A tryptophan on a loop is the only aromatic residue in this site on the bacterioferritin-associated ferredoxin from Chitinivorax. The site also holds a cluster of aspartates, a leucine-rich patch and a pair of arginines, and the binder designed against it was a nanobody.

Target sequence: MSVLIIDRCVCRQRTFAELLQVALEWDGDVDCVMLLTGAGLQCGRCRPWLRQALQQRVPEIVVDLAGQRDATVLVAHFSNPSSTP

Starting nanobody: QVQLQESGGGLVQAGGSLRLSCAASGRTSSIVMMGWFRQAPGKEREFVAAIKVSSGSTKYVDSVKGRFTISRDNSKNTVYLEMNSLKPEDTAVYYCGALWLGKYGGIDSDGEIYWGQGTQVTVSS

All structures and binding outcomes here were computed, and none was checked by experiment. Numbering runs sequentially along each chain rather than following an antibody scheme.

At the start, the binder's CDR2 lysines, K52 and K59, paired with target aspartates. M33 in CDR1 and the framework's F37 and F47 covered a patch including target W26, L35 and L36, while CDR3 reached toward target L41, R45 and R47.

The first trial combined K52D and K59V in CDR2 with D108W in CDR3. Judged against the starting design, the variant's predicted hold was far looser. K52 had formed salt bridges with target D29 and D31, K59 with D29, and D108 with R45. The variant could not be placed reliably, plausibly because all those charges were removed or reversed.

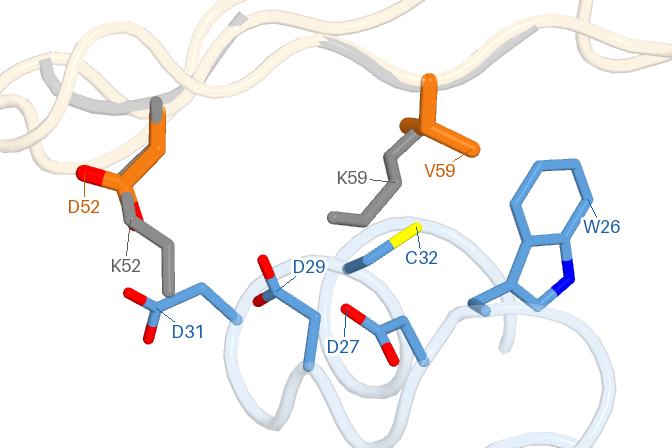
K59V and K52D laid onto the earlier pose near target W26, D29 and D31, with old side chains gray, new ones orange and target residues blue. The close-ups each come from a single predicted structure, whose polar contacts are dashed; some don't hold up in repeat predictions, and the text doesn't count them.

D108E alone strengthened predicted binding. The acid traded target R45 for salt bridges with R47 and R51, suggesting that an extra methylene let it reach the pair. Binder S109 gained a backbone hydrogen bond to target R47, L99 picked up target L35, and I107 left target R45 and L74. This variant became the current lead.

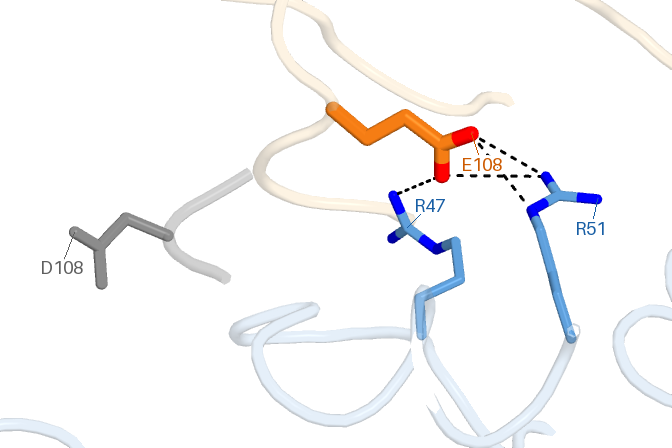
D108E beside target R47 and R51, with the old binder laid onto the new pose.

For M33H in CDR1, expected binding was far weaker than the current lead's. Methionine had lain across target D31, C32 and L35, whereas histidine kept only D31. The bridges from K52 to target D31 and from K59 to target D29 also disappeared. A rigid, polar ring seemed a poor substitute for a flexible, greasy chain.

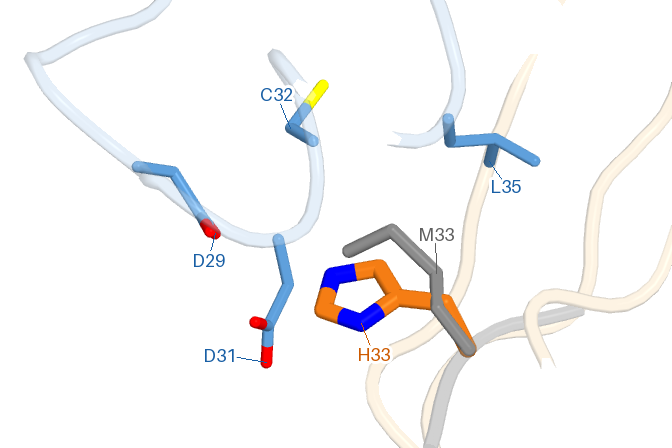
M33H near target D29, D31, C32 and L35.

Carrying V32L in CDR1 and K52L, the binder was predicted to attach much less firmly. Binder position 32 only grazed target D31 either way. Leucine at 52 could not pair with target D29 and D31, and K59 lost its bridge too, so the missing charge was the likelier cause.

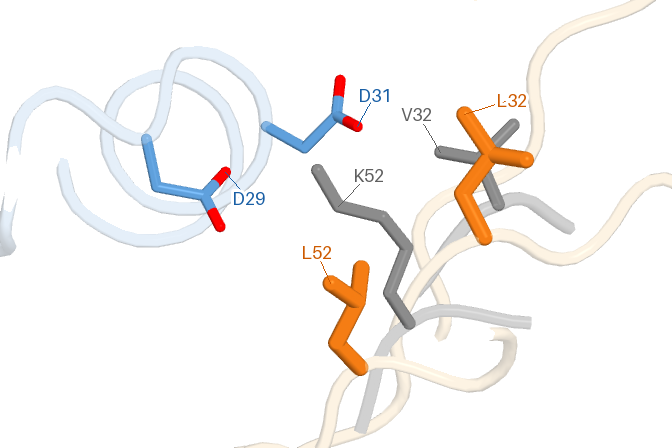
K52L and V32L beside target D29 and D31.

Once L101F and S109T were made in CDR3, the modelled binder bound more tightly. Phenylalanine kept the leucine's contacts with target M34 and R47 and added L41, while threonine preserved the backbone bond to R47. The ring probably filled the patch better, though neither mutation was tested alone. Both joined the current lead.

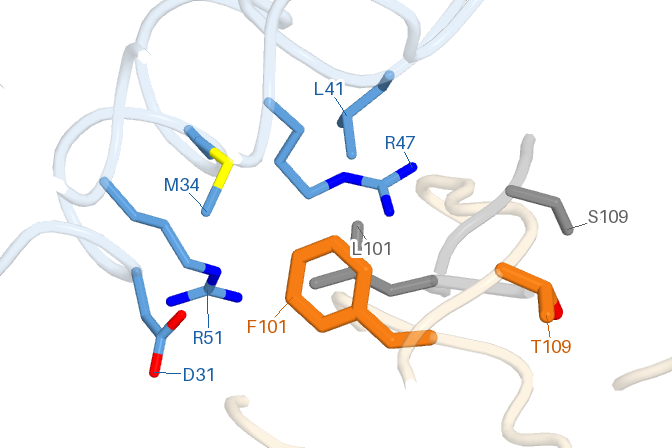
L101F and S109T near target M34, L41 and R47.

The next trial put L99V, E112K and I113T into CDR3. Against the current lead, its predicted grip was far looser. L99 had rested against target D31 and L41, and I113 against L35 and L41, while E112 hardly made contact. No dependable pose emerged, so the loss of hydrophobic bulk was only a likely explanation.

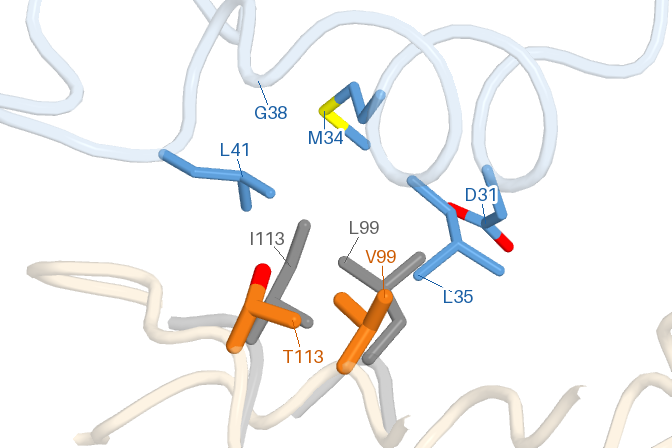
L99V and I113T near target D31, L35 and L41.

Together, S30G in CDR1, K52R in CDR2 and K103Y in CDR3 strengthened computed binding. Arginine bridged target D29 and D31 just as lysine had, and the other positions made no lasting target contact before or after. Arginine's broad charged tip suits carboxylates, but the contacts did not explain the gain. All three mutations were carried forward.

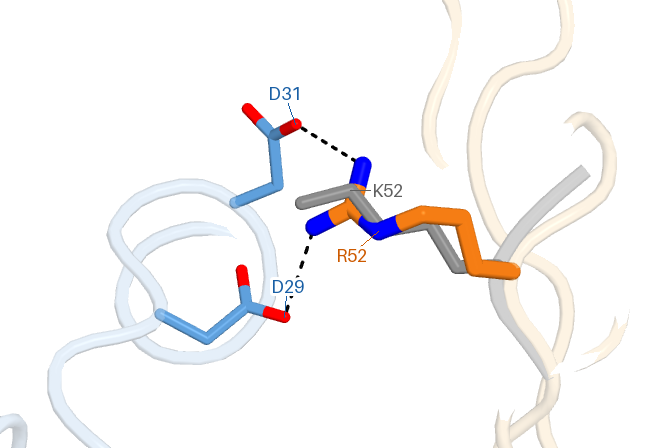
K52R beside target D29 and D31.

For L99Q, F101K and D110S in CDR3, expected binding was much weaker than the current lead's. L99 and F101 had both leaned on target L41, while D110 only brushed target R47. The new pose was uncertain, but polar groups on a greasy patch and a positive charge near target R47 were plausible liabilities.

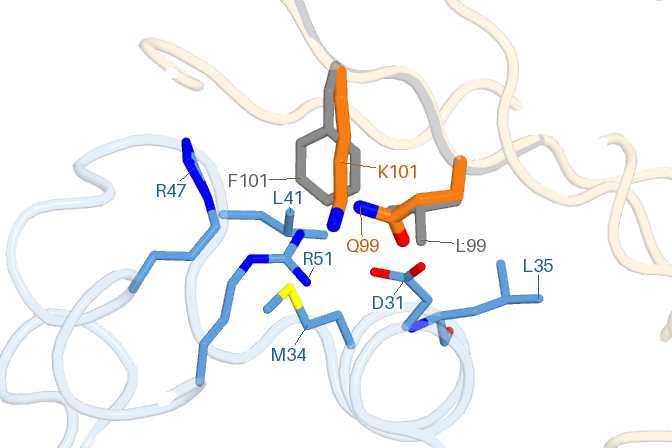
F101K and L99Q laid onto the earlier pose near target M34, L41 and R47.

With K59L and F101W, the binder was predicted to attach far less firmly. K59 had lain along target W26, D29 and C32, pairing with D29, and F101 had fitted against target M34, L41 and R47. With no trustworthy pose, lost charge and an oversized ring both remained suspects.

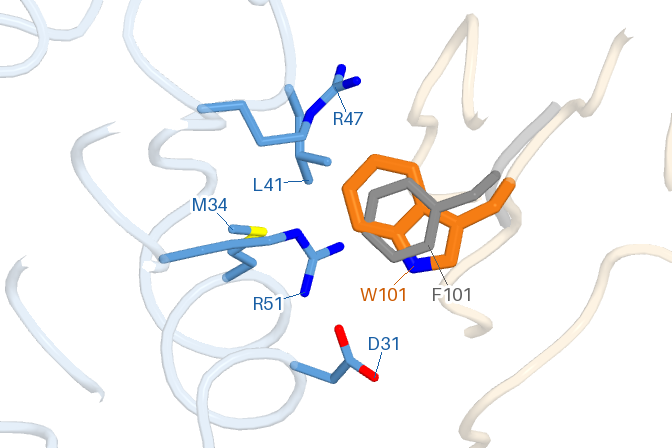
F101W among target M34, L41, R47 and R51.

Once L99N, F101I and G111P were in CDR3, the modelled binder bound much more loosely. N99 found a hydrogen bond to the backbone of target D31, but I101 only skimmed the surface. Proline, which lacks a backbone NH, touched target L41 and R47 but lost glycine's backbone bond with Q42. T109 also lost its bond to target R47, suggesting a poorly seated loop.

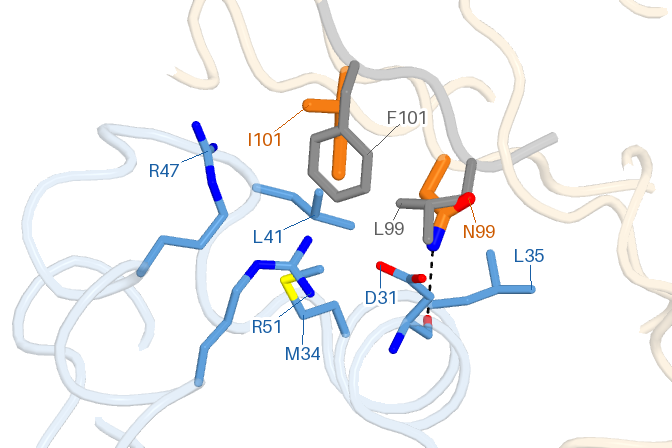
F101I and L99N near target D31, M34, L41 and R47.

Next came R52E, F101E and E108Y, and the predicted hold was far looser than the current lead's. The mutations put an acid where R52 had met target D29 and D31, removed the ring against target M34 and L41, and took away the charge facing target R47 and R51. Any of these could explain why no convincing pose was found.

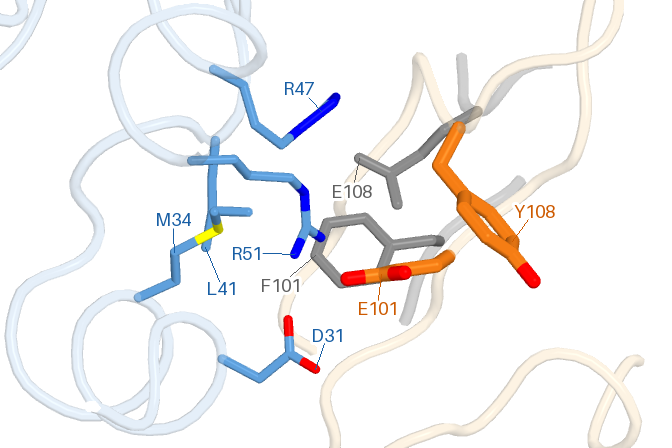
F101E and E108Y laid onto the earlier pose near target M34, L41, R47 and R51.

V32H in CDR1, with A50Y and K59V in CDR2, sharply weakened predicted binding. H32 made no stable contact, and Y50 settled against target C32 as M33 lost it. V59 kept target W26 but gave up C32 and the D29 salt bridge, losses the tyrosine apparently could not repay.

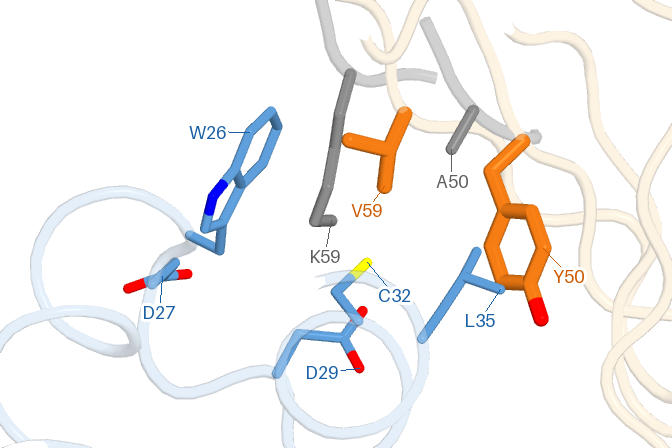
K59V and A50Y near target W26, D29 and C32.

For the binder mutations M34T in CDR1 and E112Y in CDR3, expected binding was about on par with the current lead's. T34 just brushed target L35, where the methionine had made no regular contact, and position 112 grazed target L41 as before. Both seemed peripheral, and neither mutation was kept.

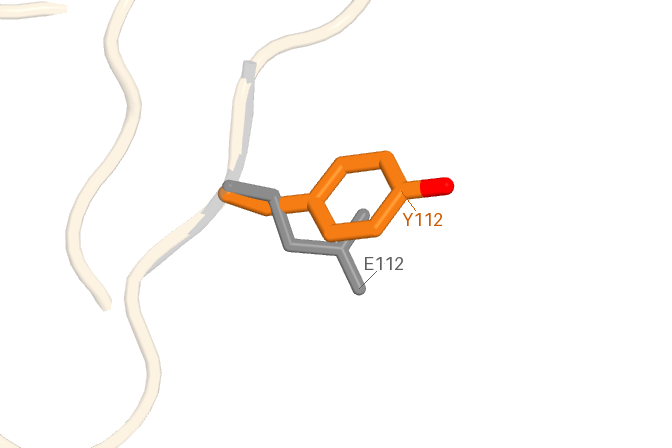
E112Y, with no target residue close enough to draw.

Carrying K59R, E108Q and G111A, the binder was predicted to attach much less firmly. R59 retained the bridge to target D29, but Q108 offered target R47 and R51 hydrogen bonds in place of salt bridges. A111 lost the backbone bond with target Q42, F101 slipped off target L41 and R47, and T109 let go of R47. The damage appeared to lie in CDR3.

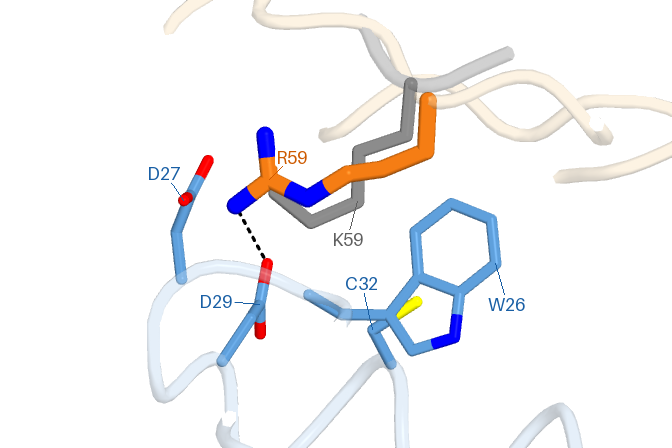
K59R beside target W26, D27, D29 and C32.

Once R52I and I113R were introduced, the modelled binder bound far more loosely. R113 kept the contacts with target L35 and L41 and added hydrogen bonds to the backbone of L35 and L36. However, I52 could not bridge target D29 and D31, and K59's bridge went too, which probably outweighed those additions.

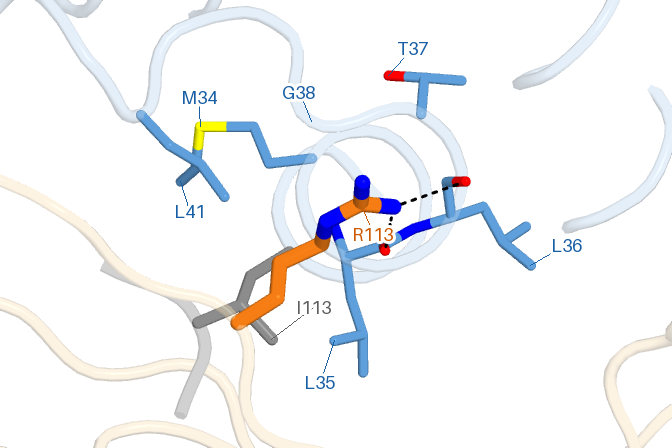
I113R near target L35, L36, G38 and L41.

K59N was tried alone. Judged against the current lead, its predicted hold was looser. Asparagine still touched target W26 but lost D29 and C32, suggesting that this position needed lysine's reach and charge.

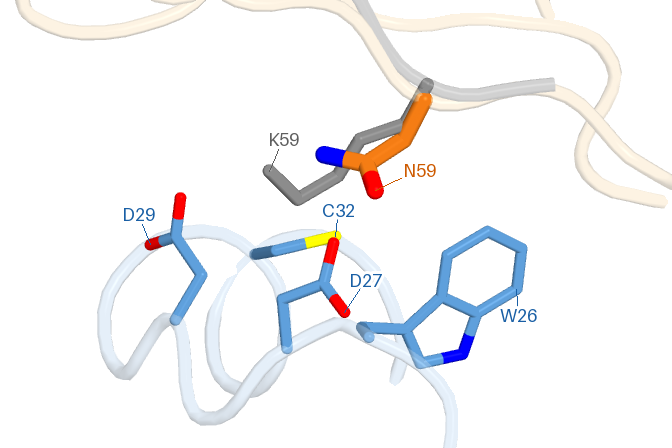
K59N beside target W26, D29 and C32.

L99M weakened computed binding. Methionine kept target D31 and L41 and added M34 and L35, while K59 gained a bridge to target D27. These contacts did not explain the decline, a reminder that touching more residues need not mean fitting better.

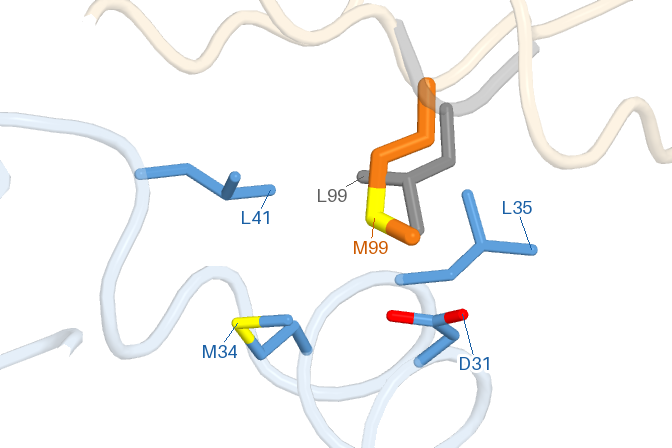
L99M among target D31, M34, L35 and L41.

For F101R with E108Y, expected binding was far weaker than the current lead's. R101 exchanged the ring's packing for a bridge to target D31, but sat near the like charge of R51. Y108 lost the target arginines, and K59 shifted from target D29 to D27. A new bridge from D110 to target R47 apparently could not compensate.

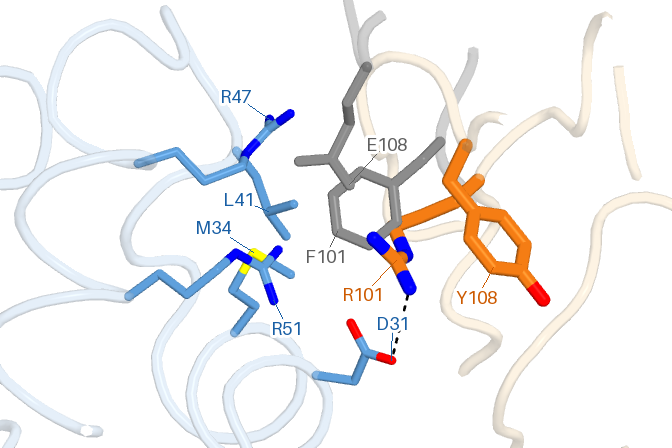
F101R and E108Y near target D31, R47 and R51.

With V32Y and E108I, the binder was predicted to attach far less firmly. V32 had scarcely touched target D31, whereas E108 had paired with target R47 and R51. The variant could not be positioned with confidence, but losing the acid was the more likely cause.

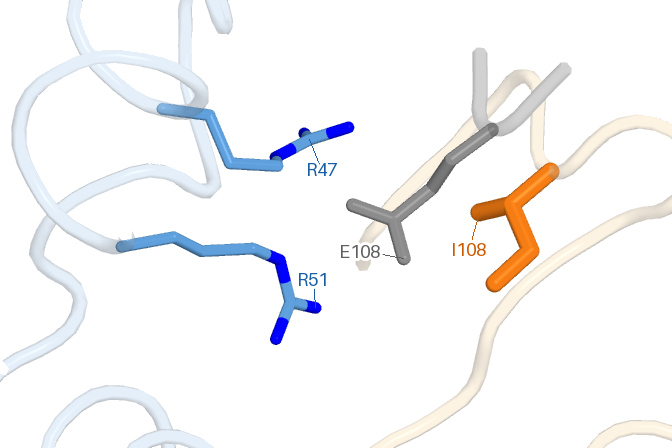
E108I beside target R47 and R51.

The best design overall came from the seventh trial and carried S30G, K52R, L101F, K103Y, D108E and S109T. Its interface was confidently modelled, and its predicted binding was far stronger than the starting design's.

Final sequence: QVQLQESGGGLVQAGGSLRLSCAASGRTSGIVMMGWFRQAPGKEREFVAAIRVSSGSTKYVDSVKGRFTISRDNSKNTVYLEMNSLKPEDTAVYYCGALWFGYYGGIETDGEIYWGQGTQVTVSS

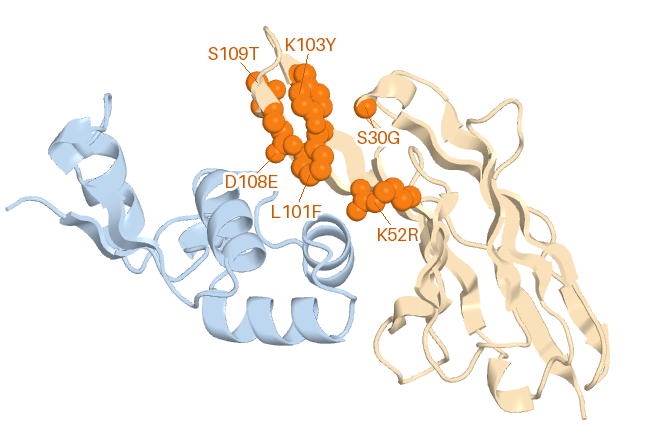
The final complex, with the target pale blue, the binder pale orange and side chains that differ from the start as orange spheres.

The predictions favored matching charges on either side of a hydrophobic center. On the acidic side, that meant long, positive side chains, with binder R52 facing target D29 and D31 and K59 lying along target W26 to reach D29. On the basic side, it meant glutamate rather than aspartate at binder position 108, facing target R47 and R51.

Between them, the favored binder covered target M34, L35, L36 and L41 with nonpolar side chains: M33, F37, F47, L99, F101 and I113. Backbone bonds from T109 to target R47 and from G111 to target Q42 completed the interface, which argued for keeping that glycine.

Although many mutations were tested only in groups, the predictions pointed away from neutralizing or reversing the charges at binder positions 52, 59 and 108, putting polar residues at 33, 99 or 101, or reshaping L99. New contacts elsewhere did not make up for losing the charge pairs.